The binder covers a largely hydrophobic surface of a bacterial metallophosphoesterase, formed by helices and neighbouring loops and bordered by polar and positively charged side chains. The binder is a helical miniprotein of 72 residues. All structures and binding changes described here are computational predictions, not experimental observations.

Target sequence: MKRFRTGWISDIHLGSKGSKADALLQFLREYEFEKLYIVGDFIDVWQLRRGIYWPQAHNDVIQKILRAGRKGTHVIYIPGNHDEFVAHFFGHFGAVEIMPRDIHTTADGRRLLVIHGHELDTVVQNIKWLAFVGDVGYQLLLKLNAPVNTFRRLFGLGYWSLSAYVKKSVKNAVSFIGAFENAIVQYAQADKVEGVVCGHIHSPVIRTIESTTYYNSGDWVESLSALVEDFNGHIELVTNFAVDATGRPPTHLDHHDDDEPATPTAPLPAPASL

Starting binder sequence: MSFLMFLQMLILILAVADGEDLNEVVDRYVTDPELAAKLKKMLDENPDASQSELTQKIMKVFFDHDDEKKAQ

Computed backbone of the complex, before any changes:
């Protein structure tokens, strides 16, 4: 049993056949927390409406979390999607507290905003709309490229593409992951916090953007990752739970994530997409 | 389905897993009287259901009720 101050698990998607509930149960058996955040998309209502699927492992996850709460873990569920007129339902429900967002104070005094990240979907769509507007401008520049390059060829000049330059710059500025990370950091700055913890995009990472530390706890469908805070306030990603499903122990000397790949010497980053 | 209905369904799923008195939980948290009656009827009809079975039946009652409201 490993004891930490705080844990964050996100995007578990119980009710989905893709949920790696057995790996999550292993994590919940190995780690104990004073506080455990469940950040968004805990139960996959959309998949359940297409066909109810509730195997014993999914039920066991709920029981394990409730048992942790009865043993003294402060369990906080931050829903992935919510309407403002239901805010009065936030509060304690058995051993679980349900909150729209929280501000967590680390052991070393840093304030972290904890949200799922779905709140940014509108902001990210606005960023994509601006990229679309830039792409329309790019299409106009493409129509101008042929006259410019015809003129340049007449004087022995090399091919030059203003539209290719603009397209590359727009593409780099509007990558989905980059847009989300910038949007959530800007969103967090309104609360004057040192960092933000979220999930939503299934991309586990810790990085600093404009003096705000962005933490993404990943998911339990693809990356099988969580964030943990020790009693000094240090936060790290923990990964590599699928290795135990292969029958190989996740010991200090045998770091495999599939059939004998190059051995990782540290917890792996999120695996490539599944 | 509204976020309110989702929270009510979640509360019941948690209550099943925690072994609570589900009739009491329905009375306390389910605001739609028609939905509450459907849930209580289902509970009365399934006294020996396992936790997994109850959870699936609760979800079905919520989803069916939501579909009926959308048809209106």
């Amino acid at each position: 049993m490993k004891r930490f101050r705080t844990g964050w698990i996100s995007d578990i998607h119980l009710g989905s056949k893709g949920s790696k509930a057995d790996a999550l149960l292993q994590f919940l058996r190995e780690y104990e927390f004073e506080k455990l955040y469940i950040v968004g998309d805990f139960i996959d209502v959309w998949q359940l409406r297409r066909g109810i699927y509730w195997p014993q492992a999914h039920n066991d996850v709920i029981q394990k979390i409730l048992r942790a709460g009865r043993k003294g873990t402060h369990v906080i569920y931050i829903p992935g999607n919510h309407d403002e007129f239901v805010a009065h339902f936030f509060g304690h429900f058995g051993a679980v507290e349900i909150m729209p967002r929280d501000i967590h104070t680390t052991a070393d005094g840093r304030r972290l905003l904890v949200i799922h990240g779905h709140e940014l979907d509108t902001v990210v769509q606005n960023i994509k709309w601006l990229a679309f507007v830039g792409d329309v401008g790019y299409q106009l520049l493409l129509k101008l490229n042929a006259p410019v390059n015809t003129f340049r060829r007449l004087f022995g000049l090399g091919y030059w593409s203003l539209s290719a330059y603009v397209k590359k710059s727009v593409k780099n500025a509007v990558s989905f992951i980059g847009a989300f990370e910038n949007a959530i950091v800007q969103y967090a700055q309104a609360d004057k916090v040192e960092g933000v913890v979220c999930g939503h995009i299934h991309s586990p990472v810790i990085r600093t953007i404009e003096s705000t530390t962005y933490y993404n706890s990943g998911d339990w469908v693809e990356s099988l990752s969580a964030l943990v805070e020790d009693f000094n306030g240090h936060i790290e990603l923990v990964t590599n739970f699928a290795v135990d499903a292969t029958g190989r122990p996740p010991t200090h000397l045998d770091h495999h994530d599939d059939d004998e790949p190059a051995t990782p010497t540290a917890p792996l980053p999120a695996p490539a997409s599944l | 389905m509204s976020f309110l209905m989702f929270l009510q369904m979640l509360i019941l799923i948690l209550a099943v897993a925690d072994g609570e008195d589900l009739n009491e939980v329905v009375d306390r948290y389910v605001t739609d009287p028609e939905l509450a009656a459907k849930l209580k009827k289902m509970l009365d009809e399934n006294p020996d259901a396992s936790q997994s079975e109850l959870t699936q039946k609760i979800m079905k009652v919520f989803f069916d009720h939501d579909d009926e409201k959308k048809a209106q």

In the starting model, binder helix 1 lies against target residues including Val45, Ile62, Val86 and Phe93, while helix 4 covers the target's Leu48, Arg49, Ile52 and Trp54. Each candidate carries swaps in the binder and is compared with the working design, meaning the best design up to that point.

The first candidate carries p.Phe3Asn near the start of helix 1, where the phenylalanine rests against target Pro79, Asn81, Asp83 and Val86. Predicted affinity increases, and the swap is kept. The binder shifts its position: Asn3 and Phe6 now meet target Phe85, Ala17 reaches target Gln63, and Asp66 lies against target Arg49. The gain may come from this reseating, allowed by removal of a bulky ring, more than from the asparagine itself.

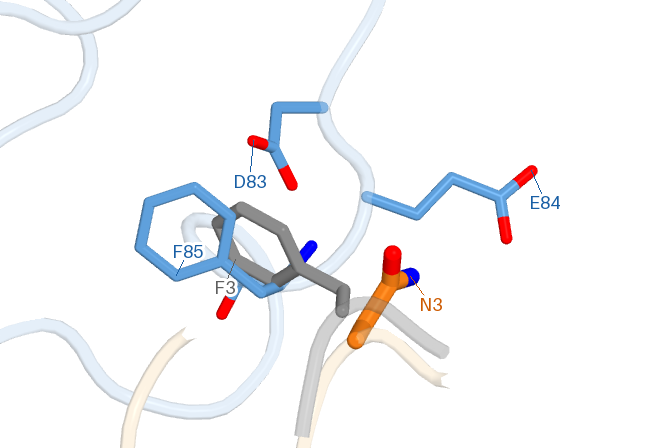
The p.Phe3Asn swap, with the old binder laid onto the new pose, showing the old side chain in gray, the new one in orange, and target Asp83, Glu84 and Phe85 in blue. Each close-up shows one of several predicted models, with close polar atoms joined by dashes; some don't hold up in repeat predictions, and the text doesn't count them.

One turn along the helix, p.Phe6Met replaces a ring that contacts target Val45 and Phe85. This candidate is predicted to bind much more tightly and becomes the working design. Met6 keeps the Val45 contact but leaves Phe85, and binder Leu10 gains a contact with target Ile43. A flexible side chain probably lets the helix settle where the rigid ring does not.

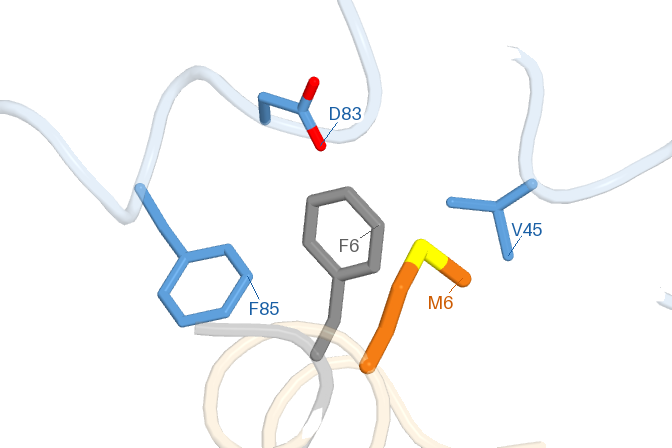
The p.Phe6Met swap beside target Val45, Asp83 and Phe85.

The swap p.Ile13Val shortens a helix 1 side chain that lies against target Trp54. It is strongly disfavored by the calculation and is dropped. Val13 still touches Trp54, so the contacts alone do not explain the loss. The missing methyl group may loosen an otherwise close fit against the indole.

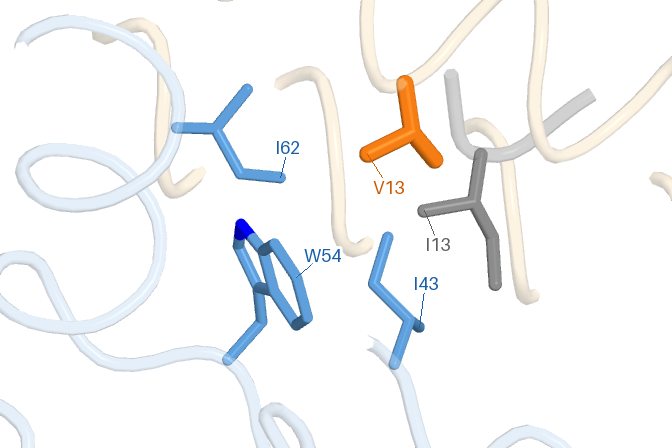
The p.Ile13Val swap with target Ile43, Trp54 and Ile62.

In helix 4, p.Thr55Ile puts a larger, nonpolar side chain at another position touching target Trp54. Predicted binding is greatly reduced, and threonine stays. Ile55 maintains the contact, but binder Ile13 loses its own contact with the tryptophan. The added bulk plausibly disturbs the way the two helices share this ring.

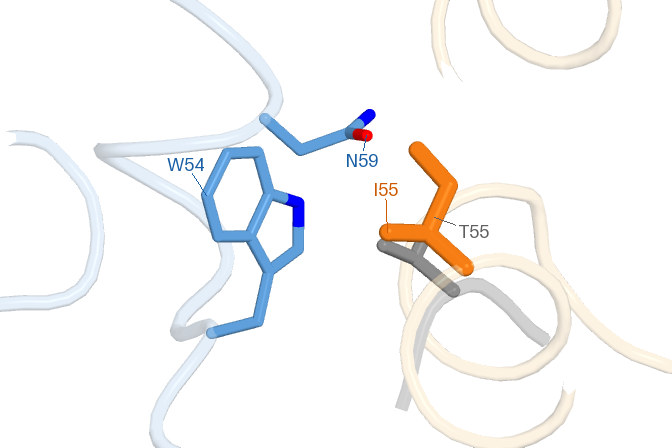
The p.Thr55Ile swap near target Trp54 and Asn59.

The next candidate carries p.Met59Val, at a helix 4 methionine that spans target Leu48, Ile52 and Trp54. Predicted affinity decreases sharply, and the swap is discarded. Val59 reaches only Ile52. Binder Lys60 picks up a contact with that same target residue, but Phe63 loses it, and Asp66 no longer nestles against target Arg49. Valine appears too short to fill this hydrophobic patch.

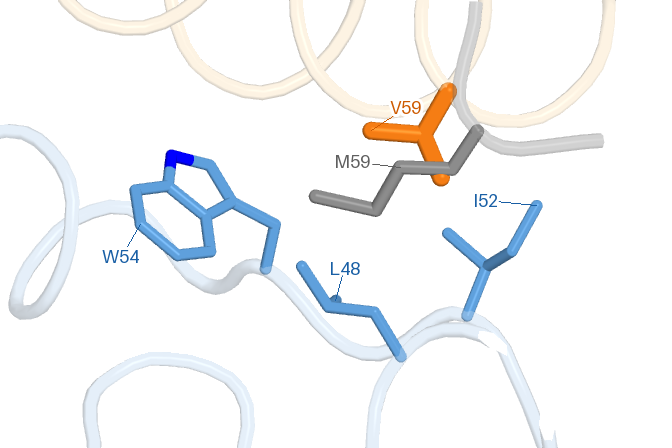
The p.Met59Val swap with target Leu48, Ile52 and Trp54.

With p.Gln56Lys, a positive charge replaces a binder glutamine that lies on target Ile52 and Trp54 and hydrogen-bonds to the Trp54 backbone. The candidate is predicted to bind more weakly and is set aside. Lys56 touches both residues but lacks the hydrogen bond. That loss may contribute, although its cost could depend on the rest of the binder.

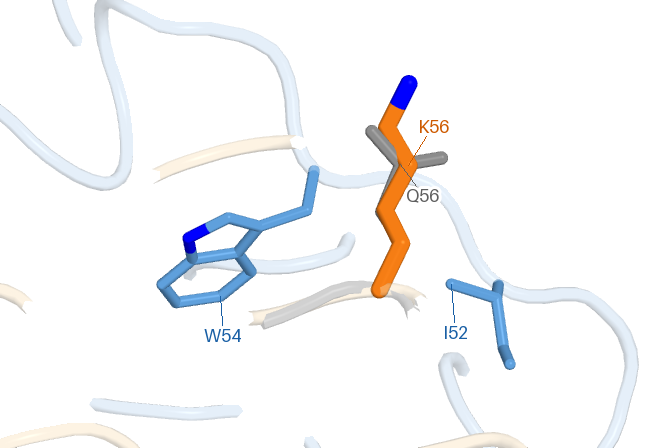
The p.Gln56Lys swap beside target Ile52 and Trp54.

Two swaps then enter together, p.Asp21Asn in a loop and p.Leu54Thr in helix 4. Neither original residue has a persistent contact with the target. The predicted effect is positive, and both join the working design. The new residues also lack stable target contacts, so the interface offers no direct explanation. A change in the binder's charge or internal packing is possible, and neither swap can be credited alone.

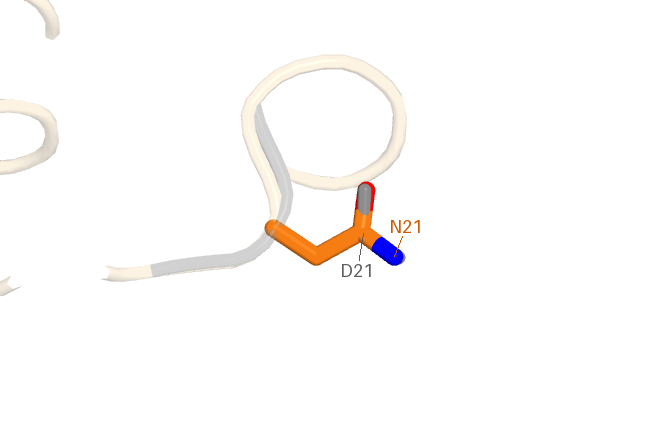
The p.Asp21Asn swap, with the old binder laid onto the new pose and no target residue close enough to be drawn.

Near the end of helix 4, p.Lys69Leu removes a charge from a position that does not consistently reach the target. Predicted binding is essentially unchanged, and the swap is not adopted. Leu69 finds no partner either, which suggests that extra hydrophobic surface has little to offer here.

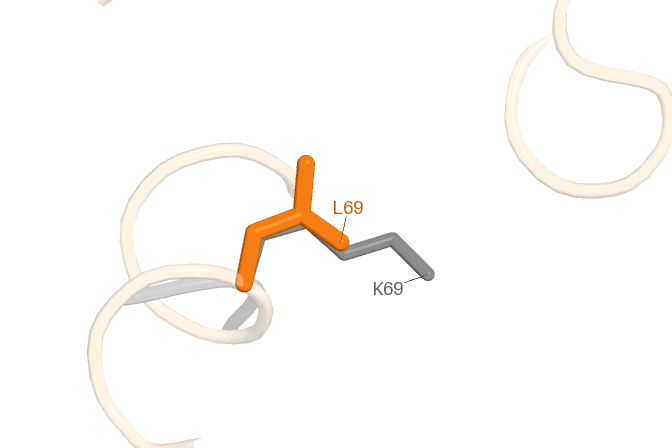
The p.Lys69Leu swap, with no target residue near enough to show.

The swap p.Val61Ile enlarges another helix 4 residue that lacks a lasting target contact. The calculation shows no clear preference, so valine remains. Ile61 likewise stays out of the interface, and the binder seems to accommodate the added methyl group.

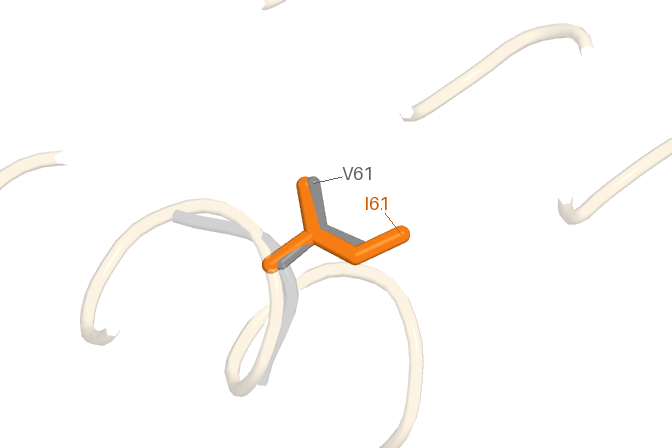
The p.Val61Ile swap, with no target residue within drawing range.

Back in helix 1, p.Leu14Glu introduces a carboxylate where leucine contacts target Ile62 and Phe93. The predicted effect is strongly negative, and leucine is retained. The binder moves, leaving Glu14 against target Leu66 and Phe93. Binder Asn3 gains a hydrogen bond to target His88, the Ala17 backbone gains one to target Gln63, and Ile11 settles on target Phe93. However, Leu7 loses target Val86 and Met9 loses target Val45. The cost of placing a charge among nonpolar side chains probably outweighs the new interactions.

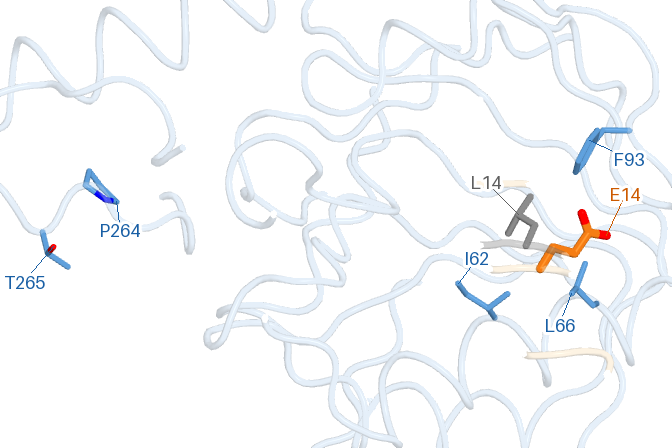
The p.Leu14Glu swap among target Ile62, Leu66, Phe93, Pro264 and Thr265.

Another candidate combines p.Leu4Met with p.Gln56Phe. Binder Leu4 has no regular target partner, whereas Gln56 contacts target Ile52 and Trp54 and bonds to the latter's backbone. Predicted affinity decreases, and neither swap is kept. Met4 reaches target Leu274, while binder Tyr29 meets target Pro269 and hydrogen-bonds to the backbone of target Leu268. Phe56 retains only Ile52. Losing both the packing and the bond at Trp54 is a likely cause, though the two swaps are not separated.

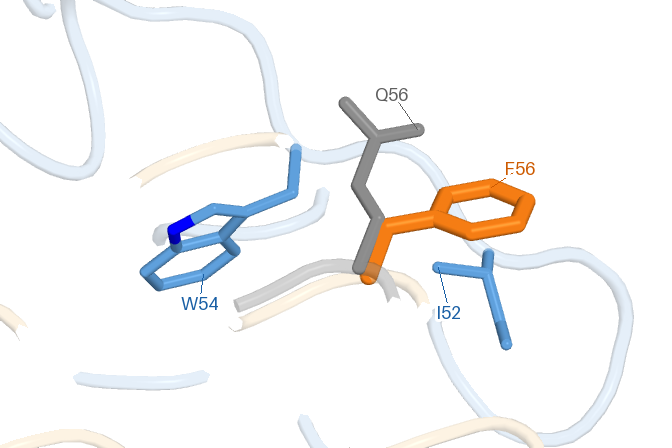
The p.Gln56Phe swap with target Ile52 and Trp54.

The swap p.Leu14Tyr places an aromatic ring at the leucine that touches target Ile62 and Phe93. Predicted affinity stays about level, and the working design stands. Tyr14 preserves both contacts and adds target Ile43, while binder Ile11 closes on target Phe93. Taken with the glutamate result, this suggests that the site tolerates a larger uncharged side chain without rewarding the extra contact.

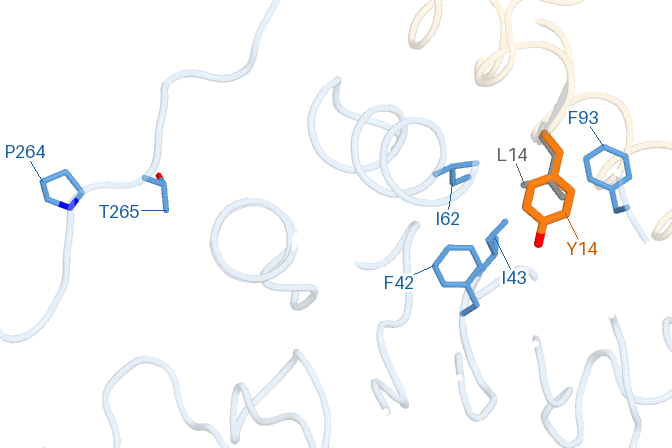
The p.Leu14Tyr swap among target Phe42, Ile43, Ile62, Phe93, Pro264 and Thr265.

Next, p.Met59Ile is paired with p.Lys69Leu. The methionine covers target Leu48, Ile52 and Trp54, and the lysine has no stable partner. This candidate is predicted to bind about as tightly as the working design and is not carried forward. Ile59 holds Leu48 and Ile52 but not Trp54, and Leu69 remains uninvolved. In helix 1, Leu10 trades target Ile43 for Phe85, Met6 loses target Val45, and Leu7 loses target Val86. Binder Ala17 meets target Asn59 and forms a backbone hydrogen bond to target Gln63. Since p.Lys69Leu is neutral alone, isoleucine seems tolerated, perhaps because it reaches Leu48 where valine does not.

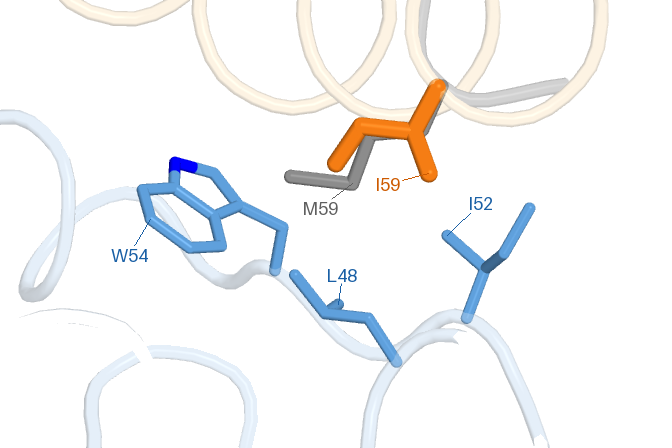
The p.Met59Ile swap beside target Leu48, Ile52 and Trp54.

The adjacent swaps p.Met6Lys and p.Leu7Ala replace a methionine on target Val45 and a leucine on target Phe85 and Val86. Their combined predicted effect is roughly neutral, and neither is adopted. Lys6 only grazes target His82, while Ala7 contacts target Val86 and Phe90. Binder Leu4 gains target Phe89, and Ile11 and Ala15 gain target Phe93. These contacts may offset what is lost, implying that this end of helix 1 can sit in more than one way.

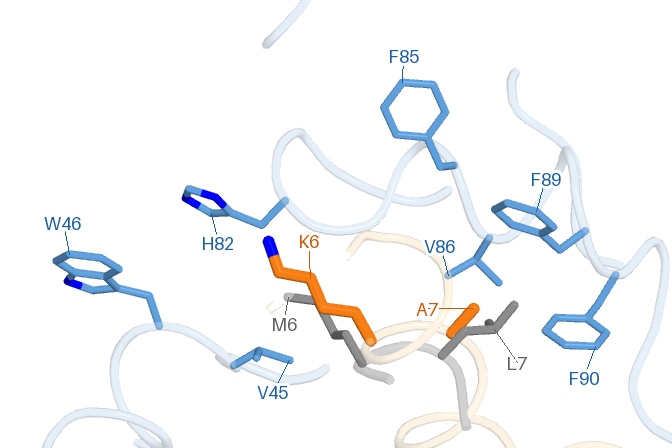
The p.Met6Lys and p.Leu7Ala swaps with target Val45, Trp46, His82, Phe85, Val86, Phe89 and Phe90.

With p.Ile11Phe, a ring replaces a helix 1 side chain that only brushes target Phe93. Predicted binding is little changed, so isoleucine stays. Phe11 now rests against Phe93, but binder Leu10 moves from target Ile43 to Phe85, and Asp66 loses its packing against target Arg49. The gains and losses may simply cancel.

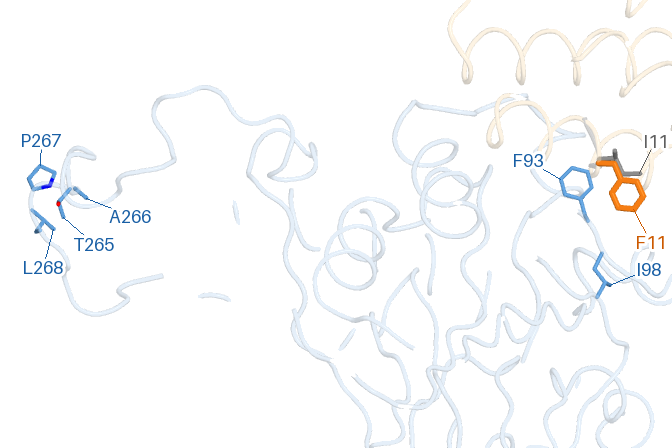
The p.Ile11Phe swap near target Phe93, Ile98, Thr265, Ala266, Pro267 and Leu268.

The swap p.Gln56Lys is also made in the working design that now includes Asn21 and Thr54. Here too, the glutamine touches target Ile52 and Trp54 and bonds to the Trp54 backbone. The candidate is neither clearly favored nor disfavored by the calculation, and glutamine is kept. Lys56 again preserves the packing and loses the bond. The contacts do not explain the difference from the earlier result, so the bond's contribution appears modest or dependent on context.

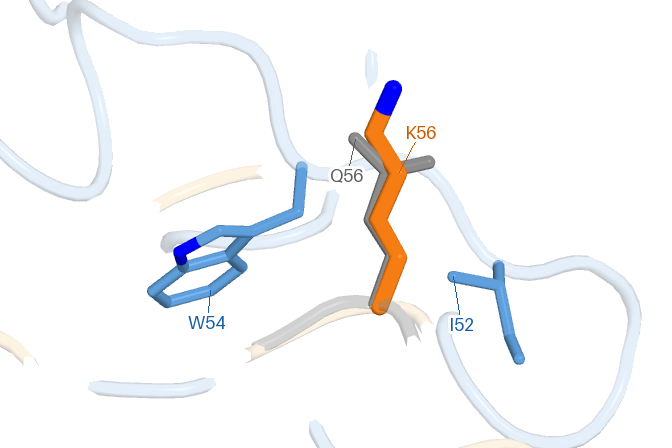
The p.Gln56Lys swap with target Ile52 and Trp54.

The best design overall carries p.Phe3Asn, p.Phe6Met, p.Asp21Asn and p.Leu54Thr. It is predicted to bind much more tightly than the starting binder, and its interface is modelled with confidence.

Final binder sequence: MSNLMMLQMLILILAVADGENLNEVVDRYVTDPELAAKLKKMLDENPDASQSETTQKIMKVFFDHDDEKKAQ

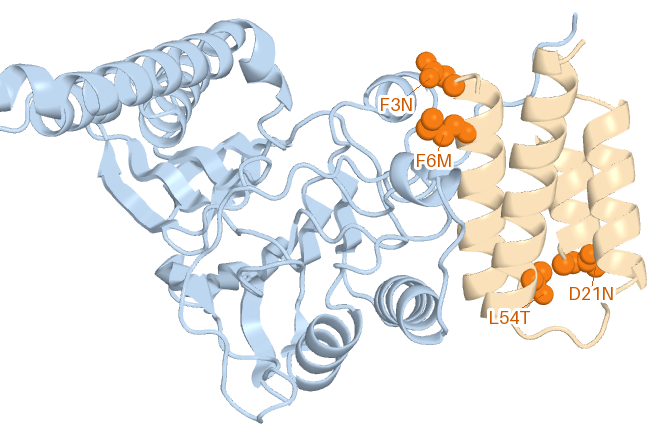
The whole final complex, with the target in pale blue, the binder in pale orange, and side chains that differ from the start as orange spheres.

Against this target, the predictions favor a closely fitted surface around Trp54 and the neighbouring Leu48 and Ile52. On the binder, that means isoleucine rather than valine at position 13, threonine rather than isoleucine at 55, and methionine or isoleucine at 59. Glutamine is the safest choice at binder position 56, where it also bonds to the target backbone. Position 14 suits an uncharged residue such as leucine or tyrosine against target Ile62 and Phe93. At positions 3 and 6, asparagine and methionine, respectively, are favored over phenylalanine.

Polar contacts complete the modelled interface, although no swap tests them directly. Binder Asp18 pairs with target Arg70, binder Asp66 and Asp67 pair with target Arg49, and binder Gln51 bonds to target Asn59 and Gln63. The predictions argue most strongly against a negative charge at binder position 14, shortening 13 or 59 to valine, and added nonpolar bulk at 55. Larger rings at 11 and 14, or more hydrophobic residues at 61 and 69, bring no predicted benefit.